Side-chain replacements in a nanobody modelled against a bacterial gluconokinase

The site considered here, on a bacterial gluconokinase, posed a problem of mixed chemistry. Nonpolar side chains on its helices and a strand lay among acidic, basic and histidine residues. A binder had to cover the nonpolar surface while leaving the polar groups with either a partner or access to water. Nothing was measured experimentally; all structures and binding effects were computational predictions.

Target sequence: MTPDPAHPIVILMGVSGAGKTTVGRALAERTGWAFIDADDVHPPENVAKMARGEPLTDADREPWLRALAALIDAHRARGGALVLACSALRARYRDLLRRPEVRFVFLEGDRETIRERLEARTGHYMKAGLLKSQFEALERPRHALVLDVRRSVPELVEAVVRYLENQPEDR

Starting nanobody sequence: QVQLQESGGGLVQPGGSLRLSCAASGSKSSISYWGWYRQPPGKQREWVATIFAGGSINYADSVKGRFAISRDNAKNTVYLQMNDLKPEDTAVYYCNALEGPWLSWGQGTQVTVSS

Computed backbone of the complex, before any changes:
Amino acid sequence: MTPDPAHPIVILMGVSGAGKTTVGRALAERTGWAFIDADDVHPPENVAKMARGEPLTDADREPWLRALAALIDAHRARGGALVLACSALRARYRDLLRRPEVRFVFLEGDRETIRERLEARTGHYMKAGLLKSQFEALERPRHALVLDVRRSVPELVEAVVRYLENQPEDR
Amino acid sequence: QVQLQESGGGLVQPGGSLRLSCAASGSKSSISYWGWYRQPPGKQREWVATIFAGGSINYADSVKGRFAISRDNAKNTVYLQMNDLKPEDTAVYYCNALEGPWLSWGQGTQVTVSS
């Protein structure tokens, strides 16, 4: 059975501060696609842990990842094309979300670049422990478009659009 | 899993307004996500708006400035206020809601915008 026509899904991945939400909203605006920020899907318990600077465990992430997979499946089948901003730092997490229609885009920046962007955005030095844990958890994707976070938002968006236009049908 | 029922659809003239409601029953925990989607005649279902437990809201470009999503947590109900309706807004409107990892869909309510 071949799922035709399925709606494409782009997952913008990377650590907190990589620009996933900013680039994701701009990409969604450029394409007319729906936008979901995966951080909005966390249950309240996870939100509280992150607010305290505590890292989430795999057990904490399981219901969140299943929820994201359900949203992906709803969109690929019936909800239309989707831009999803999701850290997706571990290969195991990406595997749970992977579908033929899902394309990963990794917004890559080194720790210092990301830290500076977070500090400029928040106006103070917070969540440093969370940033360290995110870089420690990051397993670089093998099958993703990799983009440097230092490029402008319009440049990043157009790079993703070109990537989507040139991808073979079997994605 | 929650059960969802939409209401508030109907026939309205261009420029008119409707308010859709979607009530959840059987909820066992907080709902983290509510979405509105629509299926125009002869087309695939498309996303309209979402609201998350933390208050974050997103709209499809085609409805921004005309539609407003809101929720009443005490009633486990999401609303879609639709203003300045256009013929292209004609569709069956569906809600969905996420409770834990479980996504549930409503049965849909018809909105027809015609002179």

Residues were numbered sequentially along each chain, without an antibody numbering scheme. In the starting model, the nanobody's CDR1 and CDR3 loops lay against the target helix bearing Arg66, Ala67, Ala70 and Leu71. CDR2 met target Arg25 and Asp40, and the framework reached target Ala34, His75, Arg78 and Gly79. Each round altered the current lead, initially the starting nanobody, and was judged against it.

Round 1. The replacement N58D was made in CDR2, and the predicted outcome for binding was a decline. Binder Asn58 had formed a hydrogen bond with target Arg25, whereas the variant could not be placed reliably on the target. Aspartate might have been expected to pair with arginine, so the old contact did not explain the result. One possibility was that the position needed the amide's ability to donate a hydrogen bond. Asn58 was retained.

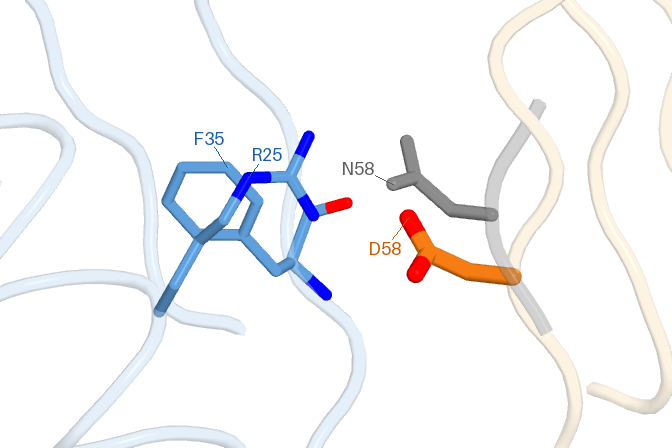
N58D near target Arg25 and Phe35, with the old side chain in gray, the new one in orange and target residues in blue. These views use one predicted model apiece and draw its polar contacts as dashes; the text follows the consensus of the predictions, so the two can differ.

Round 2. For L98K, in CDR3, predicted binding to the target was much lower. Binder Leu98 had rested against target Ala67, and with lysine no dependable binding arrangement emerged. An alanine surface offers nothing to compensate a charged amine for lost water, which suggested that this position favored a nonpolar side chain. The current lead was unchanged.

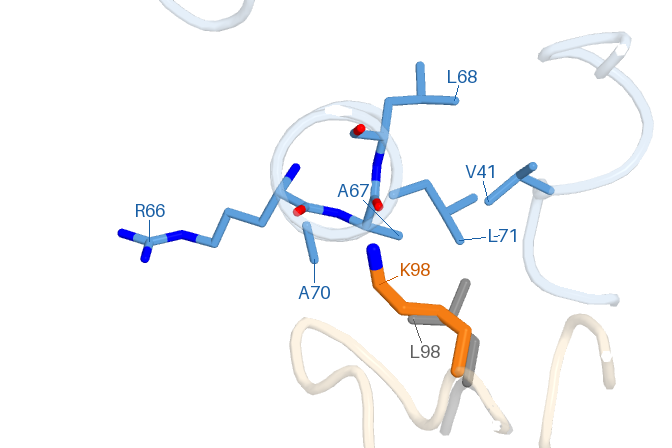
L98K overlaid on the earlier design's pose, with target Val41, Arg66, Ala67, Leu68, Ala70 and Leu71.

Round 3. The consequence of S56D, in CDR2, was greatly weakened binding in the prediction. The hydroxyl of binder Ser56 had been hydrogen-bonded to target Asp40, while the variant's position on the target was uncertain. The replacement probably removed a donor and set one carboxylate against another, turning an attraction into a repulsion. It was discarded.

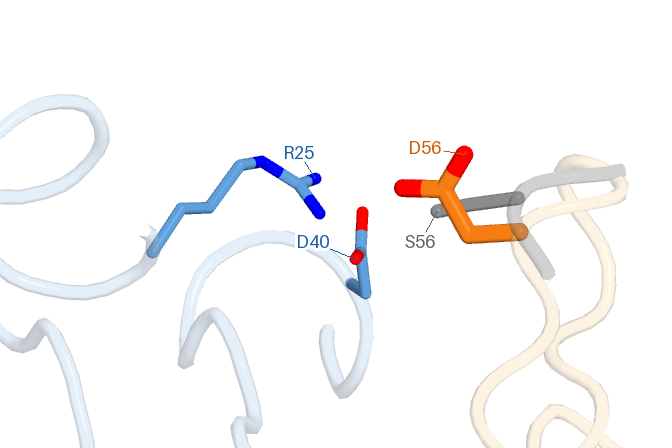
S56D beside target Arg25 and Asp40.

Round 4. Introduced into the current lead, L98G severely impaired modelled binding. Glycine left no side chain to take over the contact between binder Leu98 and target Ala67, and no well-defined complex was obtained. Together with the lysine result, this implied that avoiding charge was insufficient and that nonpolar bulk was needed, although added loop flexibility could also have contributed. Leu98 stayed.

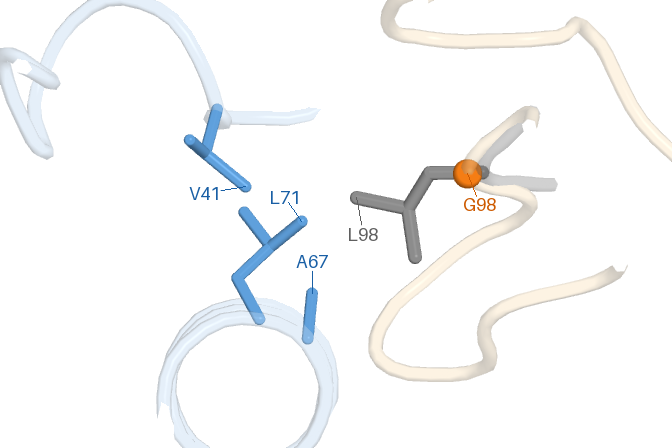
L98G overlaid on the earlier design's pose, with target Val41, Ala67 and Leu71.

Round 5. The variant combining L98G and G100T in CDR3 was predicted to have sharply reduced affinity. In the current lead, binder Leu98 lay on target Ala67 and binder Gly100 only grazed it; the variant had no reliable docking position. Threonine thus failed to make up for the missing leucine. Because L98G had been very damaging alone, the effect of G100T itself remained unknown. Neither was kept.

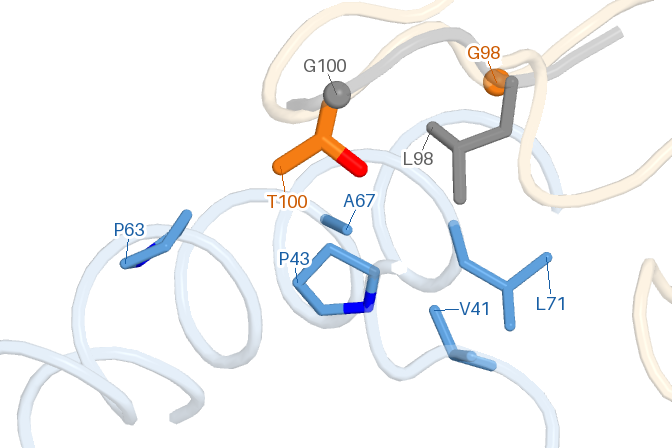
L98G and G100T with target Val41, Pro43, Pro63, Ala67 and Leu71.

Round 6. The replacement S32D was made in CDR1, and the computed outcome for binding was a steep decline. Binder Ser32 had made only glancing contact with target Asp40, Val41 and His42, yet the aspartate variant could not be positioned with confidence. A new negative charge near target Asp40 and the nonpolar Val41 was a plausible cause. The serine was retained.

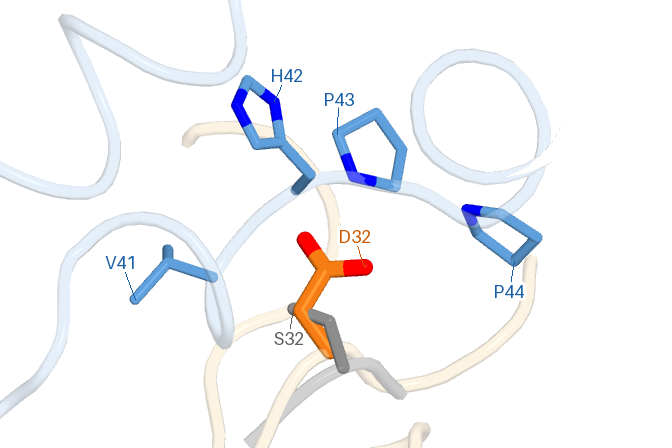
S32D overlaid on the earlier design's pose, with target Val41, His42, Pro43 and Pro44.

Round 7. For F52N in CDR2 together with L98P in CDR3, predicted binding was far lower. Binder Phe52 had lain against target Asp40, and binder Leu98 against target Ala67; the variant yielded no trustworthy complex. Asparagine exchanged a broad aromatic face for a small polar group, while proline shortened the side chain and constrained the loop backbone. Either could have been responsible, and both were dropped.

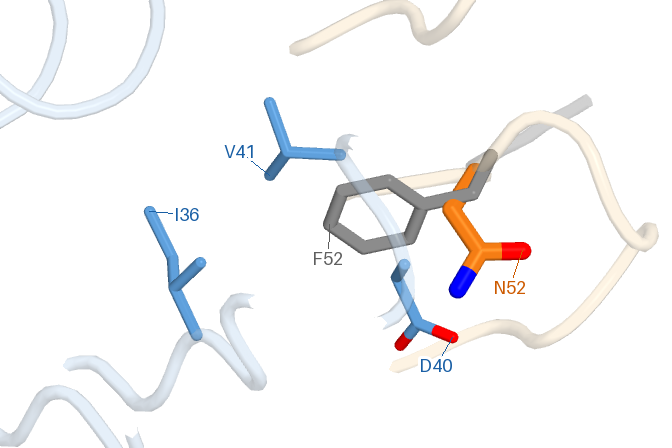
F52N overlaid on the earlier design's pose, with target Ile36, Asp40 and Val41.

Round 8. The consequence of G54R, in CDR2, was strengthened binding in the model. Binder Gly54 had made no consistent contact. Arginine formed a hydrogen bond with the backbone of target Asp39 and lay against target Val47, although binder Leu103 lost its contact with target Ala70. The gain probably came from a side chain reaching previously unused surface, with no salt bridge evident. This variant became the current lead.

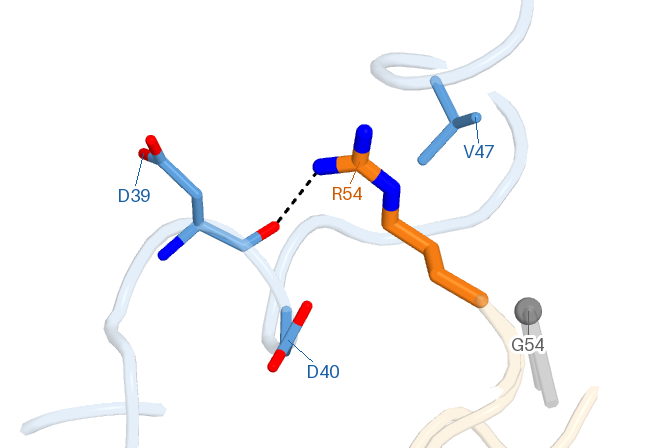
G54R with target Asp39, Asp40 and Val47.

Round 9. Introduced together, F52V in CDR2 and E99A in CDR3 impaired predicted binding. In the current lead, binder Phe52 covered target Ile36, Asp40 and Val41, whereas valine reached only Asp40. Neither glutamate nor alanine at binder position 99 touched the target consistently. Elsewhere, binder Tyr33 gained contact with target Ile36 and binder Leu103 regained target Ala70, but the hydrogen bond from binder Ser56 to target Asp40 and the contact of binder Pro101 with target Arg66 were lost. Reduced coverage at position 52 was the more apparent explanation, though an indirect effect of E99A was not excluded. The pair was not carried forward.

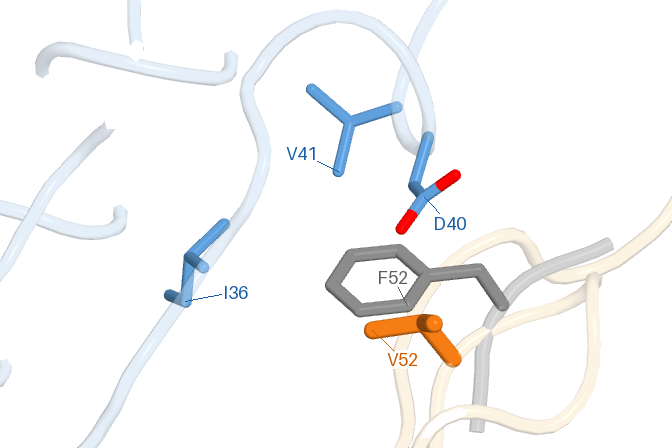
F52V with target Ile36, Asp40 and Val41.

Round 10. The variant carrying R54Y and S56D, both in CDR2, was computed to have much lower affinity. Binder Arg54 had engaged the target's Asp39 backbone and Val47, and binder Ser56 had bonded to target Asp40. No credible placement was found for the variant. S56D alone had caused a large loss in round 3, so the same likely repulsion could account for this result, and tyrosine could not be judged separately. The current lead kept Arg54 and Ser56.

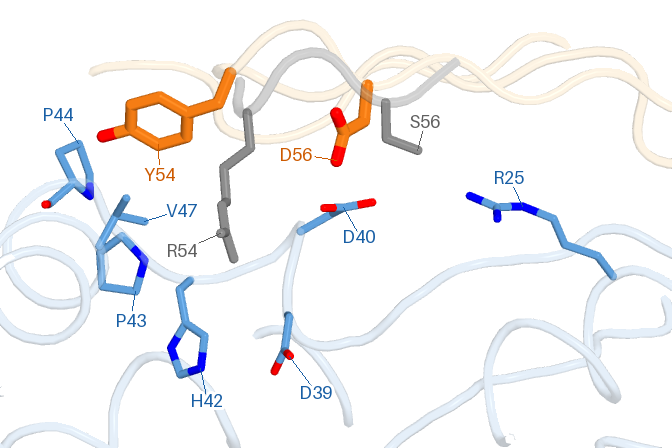
R54Y and S56D with target Arg25, Asp39, Asp40, His42, Pro43, Pro44 and Val47.

Round 11. The replacement S32L was made in CDR1, and the predicted outcome for binding was an improvement. Binder Ser32 had brushed target Asp40, Val41 and His42, while leucine brushed Val41, His42, Pro43 and Pro44. These contacts were light and explained the gain only in part. The shift toward the prolines, together with the earlier aspartate result, suggested that this loop suited a nonpolar neighbor. The variant, now carrying Leu32 and Arg54, became the current lead.

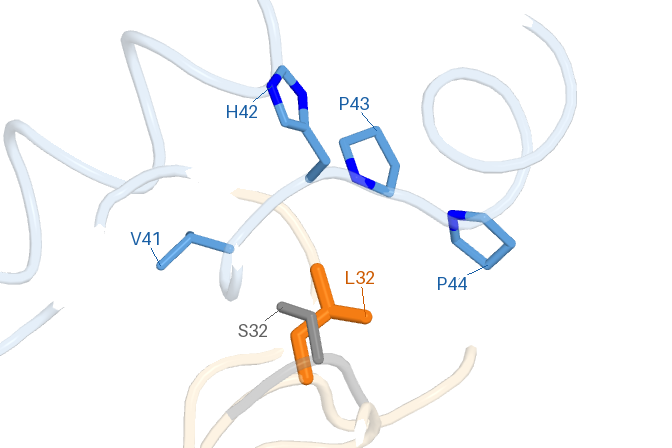
S32L beside target Val41, His42, Pro43 and Pro44.

Round 12. For N58S in CDR2 combined with L103S in CDR3, modelled binding was lower. Binder Asn58 had hydrogen-bonded to target Arg25, but the shorter serine held no lasting contact. Binder Leu103 had covered target Leu71 and Ala74, whereas serine there met only Ala70. The variant therefore gave up both polar and nonpolar interactions, and the cost could not be divided between them. Neither replacement was adopted.

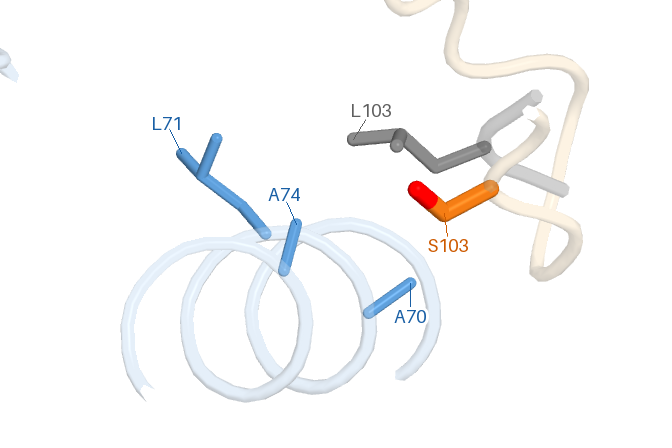
L103S with target Ala70, Leu71 and Ala74.

Round 13. The consequence of L32V and Y33R, both in CDR1, was a large predicted weakening of binding. Binder Leu32 had lightly touched the target stretch from Val41 to Pro44, and binder Tyr33 had rested on target Leu71. The variant's orientation on the target was unresolved. Exchanging an aromatic ring for a charged group against leucine seemed the harsher change, but valine's shorter reach may also have mattered. The current lead was unchanged.

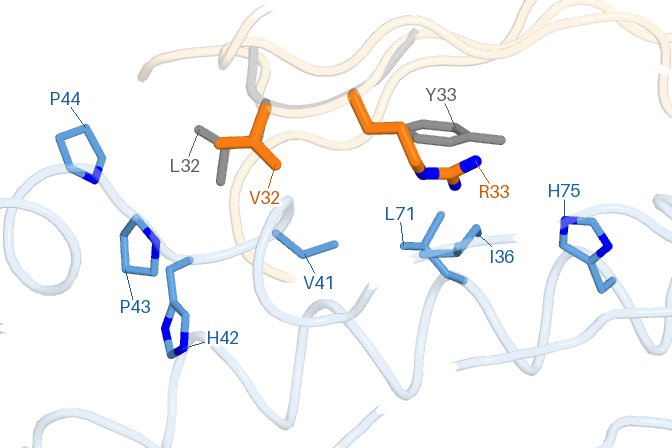
L32V and Y33R overlaid on the earlier design's pose, with target Ile36, Val41, His42, Pro43, Pro44, Leu71 and His75.

Round 14. Introduced together into CDR2, F52L and N58W greatly impaired computed binding. Binder Phe52 had spanned target Ile36, Asp40 and Val41, and binder Asn58 had bonded to target Arg25; the variant gave no reliable model of the complex. Leucine preserved nonpolar character but lacked the flat ring, and tryptophan may have been too bulky for a position filled by a small amide. Their effects were not separated, and both were discarded.

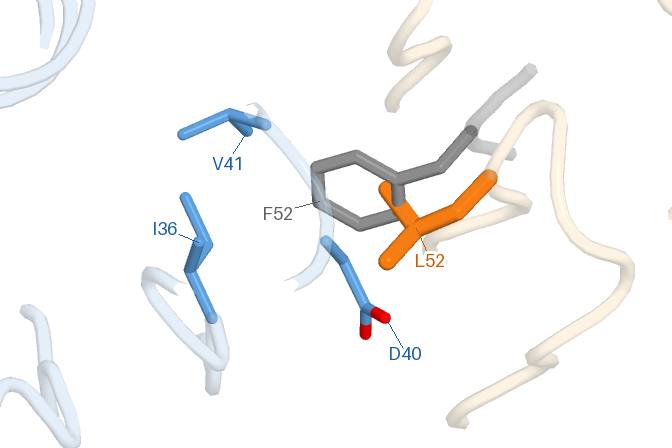
F52L with target Ile36, Asp40 and Val41.

Round 15. The variant pairing R54V in CDR2 with P101A in CDR3 was predicted to have much higher affinity. Binder Arg54 had bonded to the backbone of target Asp39 and lain against Asp40 and Val47, whereas valine kept only the Asp40 contact. At binder position 101, alanine met target Arg66 as proline had, and binder Leu32 now settled against target Pro43. These contacts did not readily explain so large a gain. Removing proline may have relaxed CDR3, or the compact valine may have allowed a closer fit, but neither was tested alone. Both were carried forward, indicating that arginine's hydrogen bond had been dispensable in this combination.

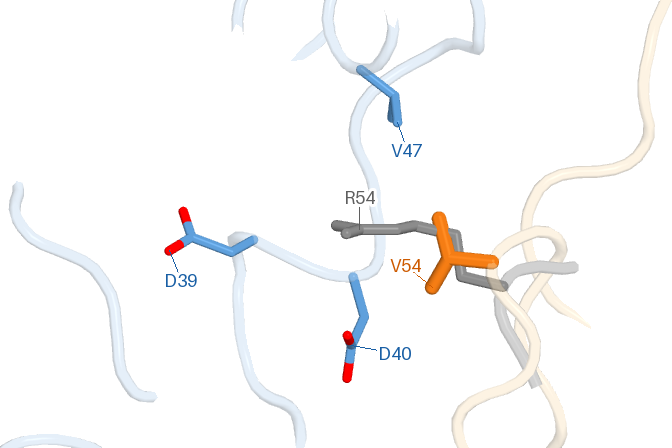
R54V with target Asp39, Asp40 and Val47.

The best design overall came from round 15 and differed from the start by S32L, G54V and P101A. Its predicted binding was far better than that of the starting nanobody, and its interface was modelled with confidence.

Final nanobody sequence: QVQLQESGGGLVQPGGSLRLSCAASGSKSSILYWGWYRQPPGKQREWVATIFAVGSINYADSVKGRFAISRDNAKNTVYLQMNDLKPEDTAVYYCNALEGAWLSWGQGTQVTVSS

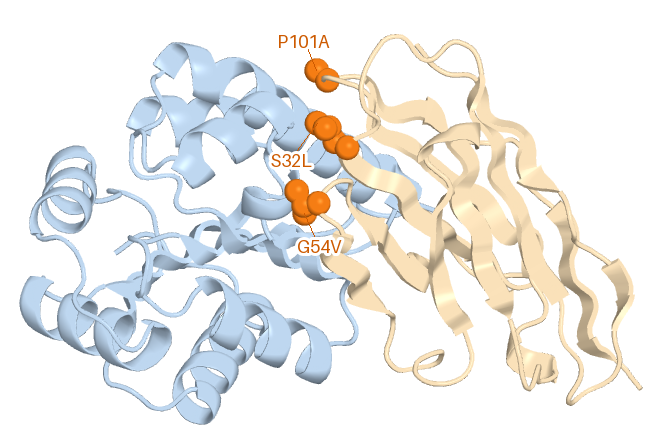
The whole final complex, with the target in pale blue, the binder in pale orange and the side chains that differ from the start as orange spheres.

Taken together, the predictions favored nonpolar coverage of the target helix bearing Ala67, Leu71 and Ala74, supplied by binder Leu98, Leu103 and Tyr33. Leu98 had the firmest support, since lysine and glycine each caused a large predicted loss alone. Binder Phe52 covered target Ile36, Asp40 and Val41, and an aromatic ring appeared preferable there, although its alternatives were all tested in pairs. Leucine was favored at binder position 32, beside target Pro43, and valine at 54 with alanine at 101 was favored as a combination.

At the polar contacts, the predictions favored small neutral side chains: binder Ser56 for target Asp40, and binder Asn58 for target Arg25 and, in the final model, the Phe35 backbone. Framework contacts, including binder Tyr37 with target His75 and binder Trp47 with target Ala34, completed the interface but were never varied. Also untested were the like-charge pairings of binder Arg45 with target Arg78 and binder Asp61 with target Glu29. The predictions argued against aspartate at binder positions 32, 56 and 58, against charge or loss of the side chain at 98, and, less directly, against shrinking the residues at 52 and 103 or placing a charge at 33.